# Shaping a nanobody against a staphylococcal glutaredoxin

The starting design is a 122-residue nanobody that meets its target, a glutaredoxin from Staphylococcaceae, with both its framework and its binding loops.

Target sequence: MKLIVLKKSNCMPCSMVERFLQGKLDGINHEILSVEESEGMEVAGMYGVMQVPVLIALDDNGVIIEKVGGYNPEAIDGILSKFGVDNG

Starting nanobody: EVQLLESGGGEVQPGGSLRLSCAASGSSLSDYDMSWYRQAPGKQREWVSTIKSSGSIKYAESVKGRFTISRDNAKNTLYLQMSSLRAEDTAVYYCARLDDSDDDGSGYFFYWGQGTLVTVKP

Structure prediction before any mutation:
């Protein structure tokens, strides 16, 4: 499983998501990409992204398990729980 | 409401050229980052090129030197000039716009066109 975080510069909700994720990604296979760079632009098209920021959980075949758009702490914690991160 | 309408697709021989257009209704294209993407049958949609609101331009490595992105602010139209076309360029081509949300803290939204088909025949 892999978690992708898409963001952009000068984006307050992106900054809020990044702060919320501090310390929560330990042991998670993840990438943080900007839609202002070619790699983030590629991912945005690949997964039909409609909103930034977005978290995308992928299975081992690159198929979407779940997406969370915007700053939504409860939904973000929900997607992270699929990776078995939160013990408490 | 934002609408993006692609046109200019068709059949072409290898080595040929086409120019795609993306007509926008509503707001000016020059205020936003505008992109072309493409999706070949059975494949994921892939990024082709972006022209930023600043005028800065980026290309995917696979199209550098063959494709040119541009815009015409008077016609509110985005263009993709394609040259030296190859079979692997066969795809549905989409234009896209990255916008702000009207609501602070909601995020930034992408708008996608409906696509225009380019077929490069052997």
């Amino acid at each position: 499983m892999k978690l992708i975080v898409l963001k952009k510069s000068n984006c307050m909700p992106c900054s809020m998501v990044e702060r919320f994720l501090q310390g929560k990604l330990d042991g998670i296979n993840h990438e943080i990409l900007s839609v202002e760079e070619s790699e983030g632009m590629e991912v945005a098209g690949m997964y039909g992204v409609m909103q930034v920021p977005v978290l995308i959980a992928l299975d081992d075949n690159g198929v979407i398990i779940e997406k969370v758009g915007g700053y939504n702490p409860e939904a973000i914690d929900g997607i992270l729980s699929k990776f078995g991160v939160d013990n408490g | 409401e934002v609408q993006l309408l692609e046109s200019g697709g068709g059949e072409v021989q290898p080595g040929g050229s086409l120019r795609l257009s993306c007509a926008a209704s509503g707001s000016s294209l020059s205020d936003y980052d505008m992109s072309w993407y493409r999706q070949a049958p059975g494949k994921q949609r892939e990024w082709v090129s972006t022209i930023k609101s600043s005028g800065s331009i980026k290309y995917a490595e696979s199209v550098k030197g063959r494709f040119t992105i541009s815009r015409d602010n008077a016609k509110n139209t985005l263009y993709l000039q394609m040259s030296s076309l190859r079979a692997e360029d066969t795809a549905v081509y989409y234009c896209a716009r990255l916008d702000d949300s009207d609501d602070d803290g909601s995020g930034y939204f992408f708008y996608w066109g409906q696509g225009t088909l380019v077929t490069v025949k052997p």

Residues are numbered sequentially along each chain, without an antibody numbering scheme. The nanobody's framework residues Tyr37, Gln44, Arg45, Trp47 and Trp112 lie against the target helix that includes Met41, Gly45 and Met46. In its CDR2 loop, Lys58 forms a salt bridge with target Glu37. In its CDR3 loop, Tyr108 and Phe110 pair backbone to backbone with target Val52 and Met50.

All structures and binding effects here are computed estimates that only experiments could confirm. Each step makes one mutation in the current lead, the best nanobody so far.

## Step 1: Ser106Val

Problem: How would predicted binding shift if the nanobody took on Ser106Val in CDR3?

Solution: It would probably not shift. Valine keeps serine's hydrogen bond to target Gln51, which comes from the nanobody's backbone. Nanobody Asp102 also settles against target Pro13, without evident benefit. The starting design remains the current lead.

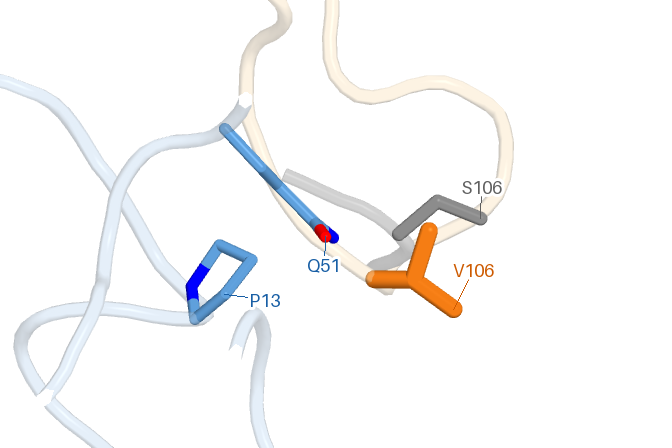
Ser106Val, with the old side chain in gray, the new one in orange, and target Pro13 and Gln51 in blue. Only one of the repeated predictions is pictured each time, with dashes for its possible hydrogen bonds; some don't hold up in repeat predictions, and the text doesn't count them.

## Step 2: Ser106Arg

Problem: Is Ser106Arg tolerated without loss of predicted affinity?

Solution: Yes, with computed affinity about unchanged. The backbone bond to target Gln51 persists, and nanobody Asp102 again meets target Pro13. The long, positive side chain finds no partner of its own, and serine stays.

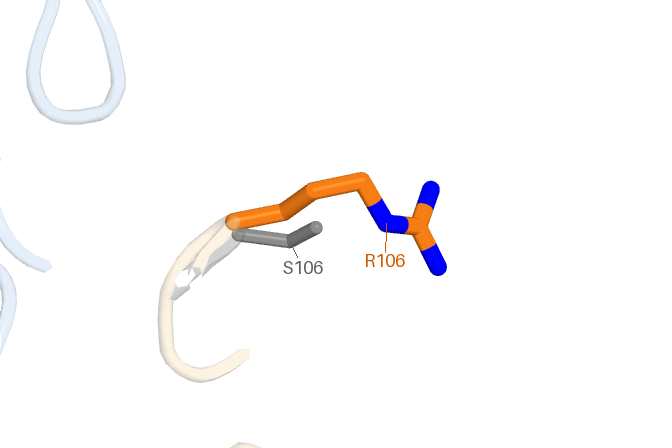
Ser106Arg, with no target residue near enough to be drawn.

## Step 3: Ser106Ile

Problem: Is Ser106Ile something I'd regret ordering, going by predicted binding?

Solution: Not really; binding is expected to stay much the same. Isoleucine offers more hydrophobic surface, yet its only contact is the same backbone bond to target Gln51. It is not carried forward.

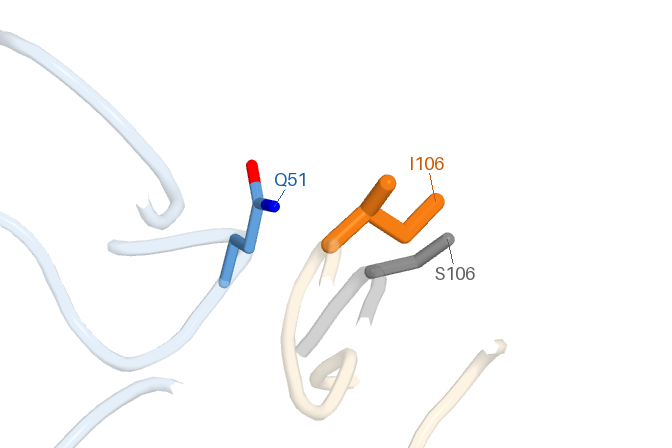
Ser106Ile beside target Gln51.

## Step 4: Ser106Thr

Problem: How would modelled binding respond to Ser106Thr?

Solution: It would probably hold steady. Threonine retains a hydroxyl, adds a methyl and preserves the bond to target Gln51. In this design, the position seems to work mainly through its backbone. The current lead is unchanged.

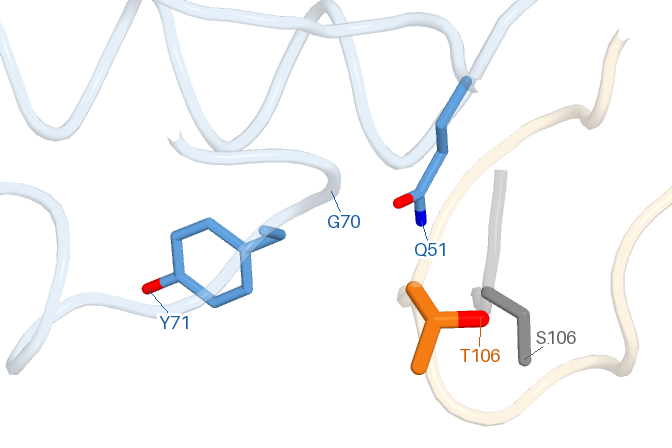
Ser106Thr with target Gln51, Gly70 and Tyr71.

## Step 5: Leu98Tyr

Problem: Can CDR3 accept Leu98Tyr without losing predicted affinity?

Solution: No, computed affinity falls. Leucine rests against target Lys8, whereas the tyrosine variant cannot be placed on the target reliably. The larger, stiffer ring may crowd this spot, though there are no dependable contacts to confirm it. Leucine stays.

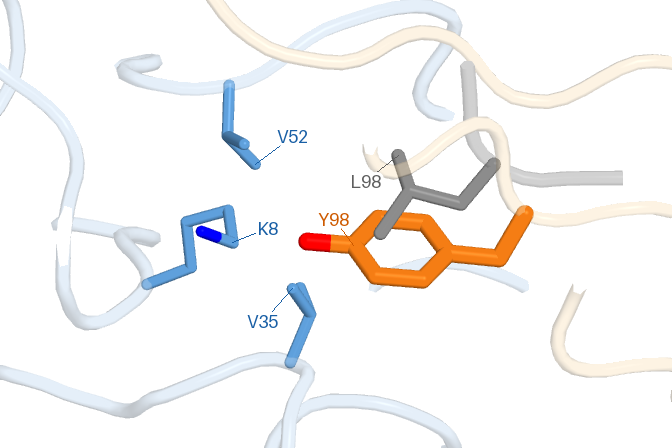
Leu98Tyr with target Lys8, Val35 and Val52.

## Step 6: Gly105Arg

Problem: Would I regret ordering Gly105Arg in CDR3, as far as predicted binding goes?

Solution: No, it is predicted to improve binding. Glycine only grazes target Pro13. Arginine lies against target Tyr71, and their backbones form a hydrogen bond. Its long chain and flat guanidinium group suit an aromatic neighbour, so the loop plausibly gains an anchor. Gly105Arg joins the current lead.

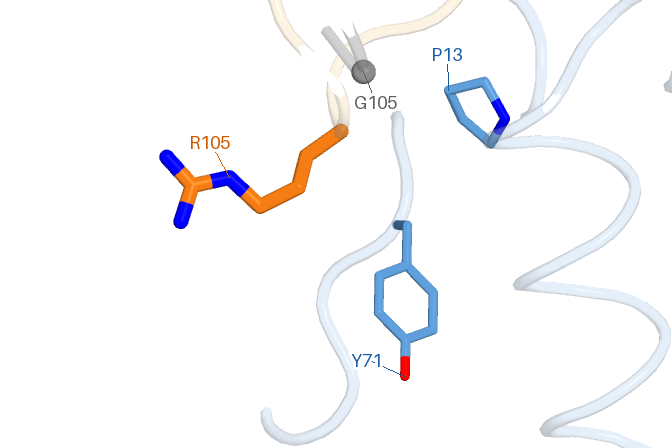
Gly105Arg with target Pro13 and Tyr71.

## Step 7: Asp104Glu

Problem: How would predicted binding shift with Asp104Glu in CDR3?

Solution: It would likely stay level. Glutamate carries the same charge one carbon farther out, but both residues merely brush target Pro13 and Met16. Aspartate is retained.

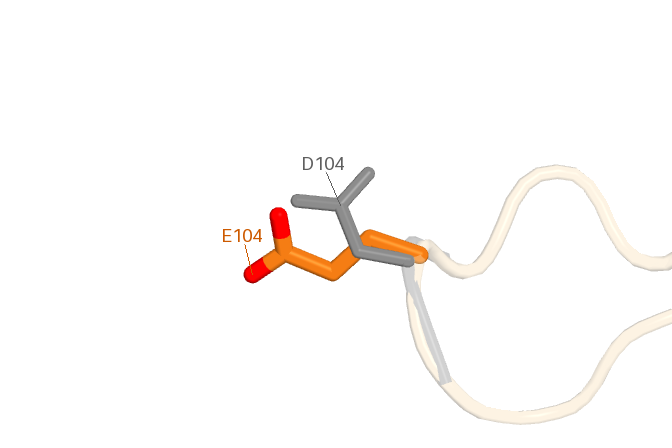
Asp104Glu, with no target residue within drawing distance.

## Step 8: Gly107Phe

Problem: Is Gly107Phe in CDR3 tolerated without loss of modelled affinity?

Solution: No, a large loss is predicted. Glycine lightly touches target Cys11, Pro13, Val52 and Pro53, and with phenylalanine no trustworthy binding arrangement emerges. The loop probably passes too close to the target here to leave room for a ring. Glycine stays.

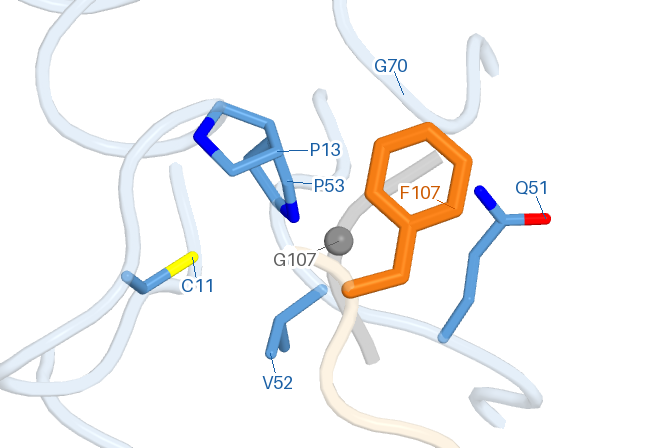
Gly107Phe among target Cys11, Pro13, Gln51, Val52, Pro53 and Gly70.

## Step 9: Lys58His

Problem: Judging by predicted binding, is Lys58His in CDR2 an order I'd regret?

Solution: Probably; computed binding gets worse. Lysine's salt bridge to target Glu37 disappears, and histidine makes no lasting contact in its place. Being shorter and mostly uncharged at neutral pH, it is likely a poor partner for that carboxylate. The current lead keeps lysine.

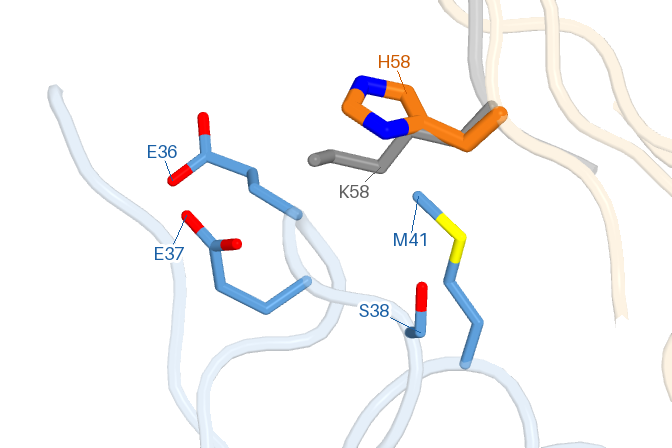
Lys58His with target Glu36, Glu37, Ser38 and Met41.

## Step 10: Ser106Phe

Problem: What would happen to predicted binding if the nanobody took on Ser106Phe?

Solution: It would likely weaken sharply. Serine's backbone bonds to target Gln51, but the phenylalanine variant has no reliable placement. Arginine is tolerated here in the starting design, so the trouble may be the ring's rigid breadth, or a loop that sits differently with nanobody Arg105 present. The mutation is dropped.

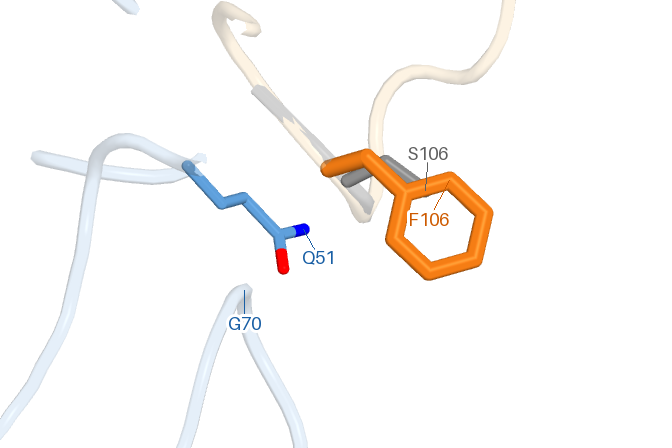
Ser106Phe beside target Gln51 and Gly70.

## Step 11: Ser106Val

Problem: Does the current lead, now carrying Arg105, tolerate Ser106Val without loss of predicted affinity?

Solution: Yes, and computed affinity even improves. Valine nestles against target Gln51, replacing serine's backbone hydrogen bond. Nearby, nanobody Gly107 gains a backbone bond with target Val52, and nanobody Tyr108 now presses against that residue too.

The same mutation is neutral in step 1, and the two backgrounds differ only by Gly105Arg. Arginine may hold the loop where a compact hydrophobic side chain becomes useful. Ser106Val is carried forward.

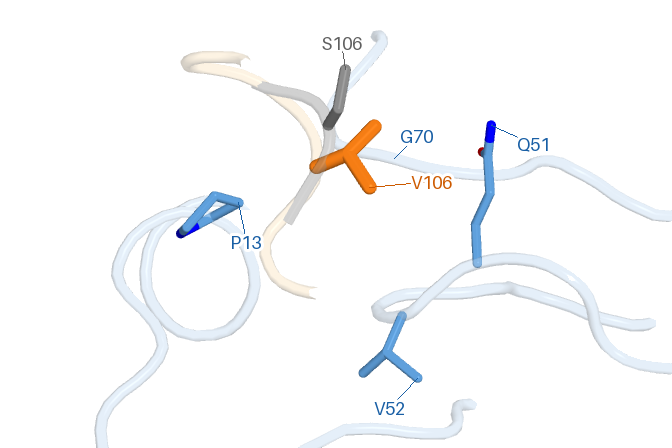
Ser106Val with target Pro13, Gln51, Val52 and Gly70.

## Step 12: Tyr108Ile

Problem: Would the binding prediction make me regret ordering Tyr108Ile in CDR3?

Solution: Probably; modelled binding gets far worse. Tyrosine contacts target Lys8, Cys11 and Val52 and hydrogen-bonds to the backbone of target Asn10. Isoleucine keeps only the Lys8 contact and the backbone pairing with Val52. Farther away, nanobody Lys58 leaves target Met41 and bonds to the backbone of target Glu36.

Lost contacts need not be the cause. Isoleucine branches right beside the backbone, a shape that may fit badly where the two chains pair. Tyrosine stays in the current lead.

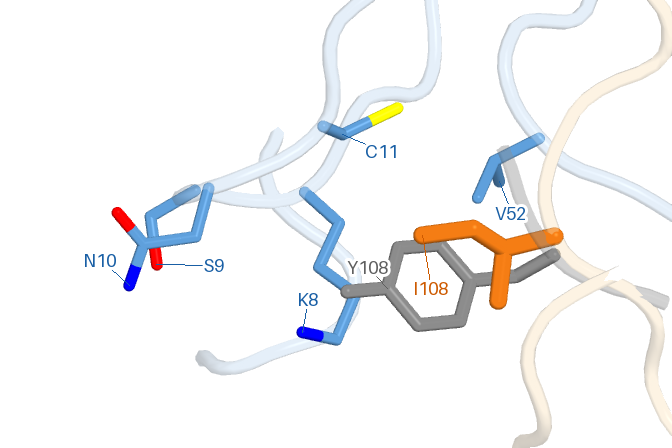
Tyr108Ile with target Lys8, Ser9, Asn10, Cys11 and Val52.

## Step 13: Phe110Ser

Problem: How would computed binding shift with Phe110Ser in CDR3?

Solution: It would likely weaken greatly. Phenylalanine sits in a hydrophobic patch of target Val35, Ala44, Val49, Met50 and Val52, while its backbone pairs with Met50. The serine variant yields no dependable complex. A small polar side chain presumably cannot fill that patch, and phenylalanine is retained.

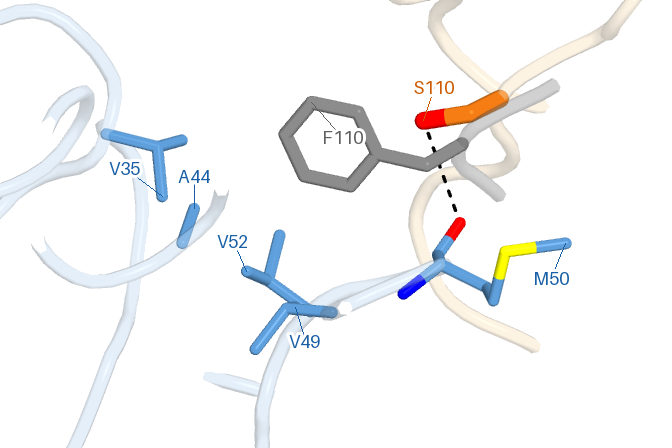
Phe110Ser among target Val35, Ala44, Val49, Met50 and Val52.

## Step 14: Tyr108Ala

Problem: Is Tyr108Ala tolerated without loss of predicted affinity?

Solution: Yes, and affinity is expected to rise. Alanine gives up tyrosine's contacts with target Asn10 and Cys11, but still touches target Lys8 and Val52 and keeps the backbone pairing. Target Lys8 also trades its contact with nanobody Leu98 for a salt bridge with nanobody Asp100.

Removing the ring may let that charge pair form, while a methyl fits against target Val52 in a way isoleucine apparently cannot. Tyr108Ala enters the current lead.

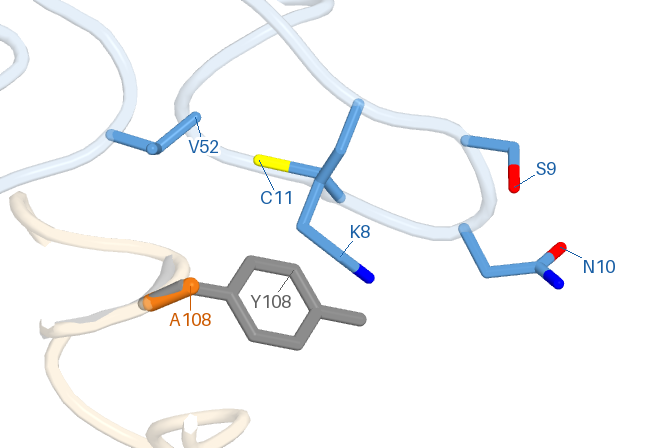
Tyr108Ala with target Lys8, Ser9, Asn10, Cys11 and Val52.

## Step 15: Phe109Asp

Problem: Is Phe109Asp in CDR3 something I'd regret ordering, in terms of modelled binding?

Solution: Probably; predicted binding declines. Phenylalanine leans on target Gln51, whereas aspartate scarcely reaches target Met50 and Gln51. Nanobody Ala108 loses its packing against target Val52, and nanobody Trp112 shifts from target Ala44 to Met50. The ring seems to help seat its neighbours as a short, charged group cannot. Phenylalanine stays.

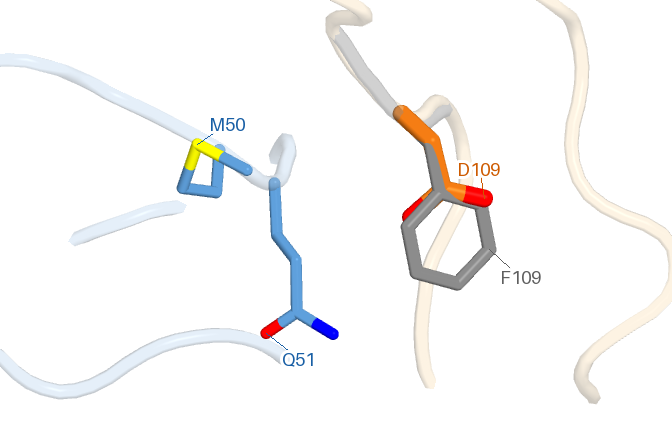
Phe109Asp beside target Met50 and Gln51.

## Step 16: Asp100Ile

Problem: How would predicted binding change if CDR3 took on Asp100Ile?

Solution: It would likely become much weaker. Isoleucine touches target Lys8 but cannot replace aspartate's salt bridge. Other nanobody residues suffer too: Arg105 loses its backbone bond with target Tyr71, Val106 its packing with target Gln51, and Lys58 its contact with target Met41. The charge pair may therefore help position the whole loop. Aspartate is kept.

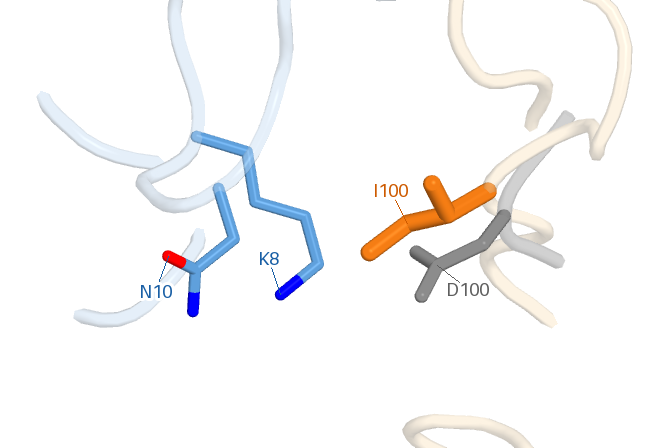
Asp100Ile with target Lys8 and Asn10.

## Step 17: Asp104Glu

Problem: With Val106 and Ala108 now in the nanobody, is Asp104Glu tolerated without loss of predicted affinity?

Solution: Yes, with computed affinity essentially unchanged. Either acid still only skims target Pro13 and Met16, so the extra reach appears to add nothing. The current lead stands.

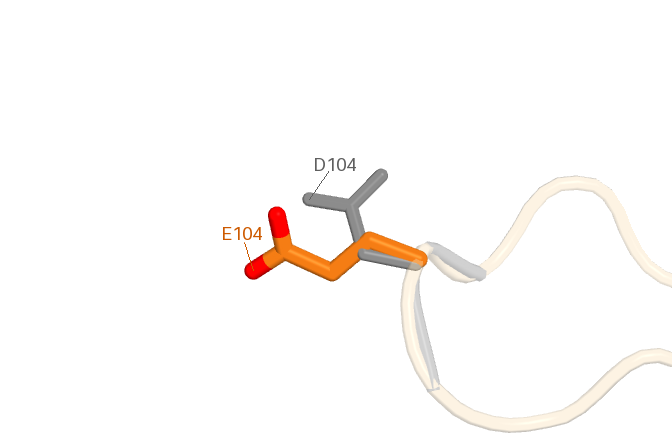
Asp104Glu, with no target residue close enough to appear.

## The final design

The best design is the one from step 14, carrying Gly105Arg, Ser106Val and Tyr108Ala. It is predicted to bind far better than the start, and its interface is modelled with confidence.

Final nanobody: EVQLLESGGGEVQPGGSLRLSCAASGSSLSDYDMSWYRQAPGKQREWVSTIKSSGSIKYAESVKGRFTISRDNAKNTLYLQMSSLRAEDTAVYYCARLDDSDDDRVGAFFYWGQGTLVTVKP

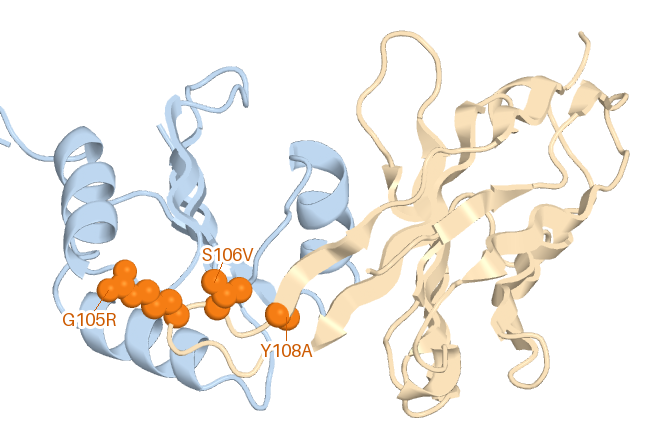
The final complex, with the target in pale blue, the nanobody in pale orange, and the side chains from Gly105Arg, Ser106Val and Tyr108Ala as orange spheres.

## What this target wants from a binder

The predictions favor a CDR3 whose backbone pairs with target Met50, Val52 and Tyr71. Along that loop, they favor phenylalanine at 110 for the hydrophobic patch, phenylalanine at 109 against target Gln51, and small residues, glycine at 107 and alanine at 108, beside target Val52. Arginine at nanobody position 105 extends the interface to target Tyr71, and valine at 106 helps once that arginine is present.

They also favor two charge pairs: nanobody Lys58 with target Glu37, and nanobody Asp100 with target Lys8. The framework covers the target helix in both the starting and final designs, though no step tests its preferences. Nanobody position 104 accepts either acidic residue.

In the nanobody, the predictions argue against tyrosine at 98, phenylalanine at 106 or 107, isoleucine at 108, small polar or charged replacements for the rings at 109 and 110, and giving up either salt bridge.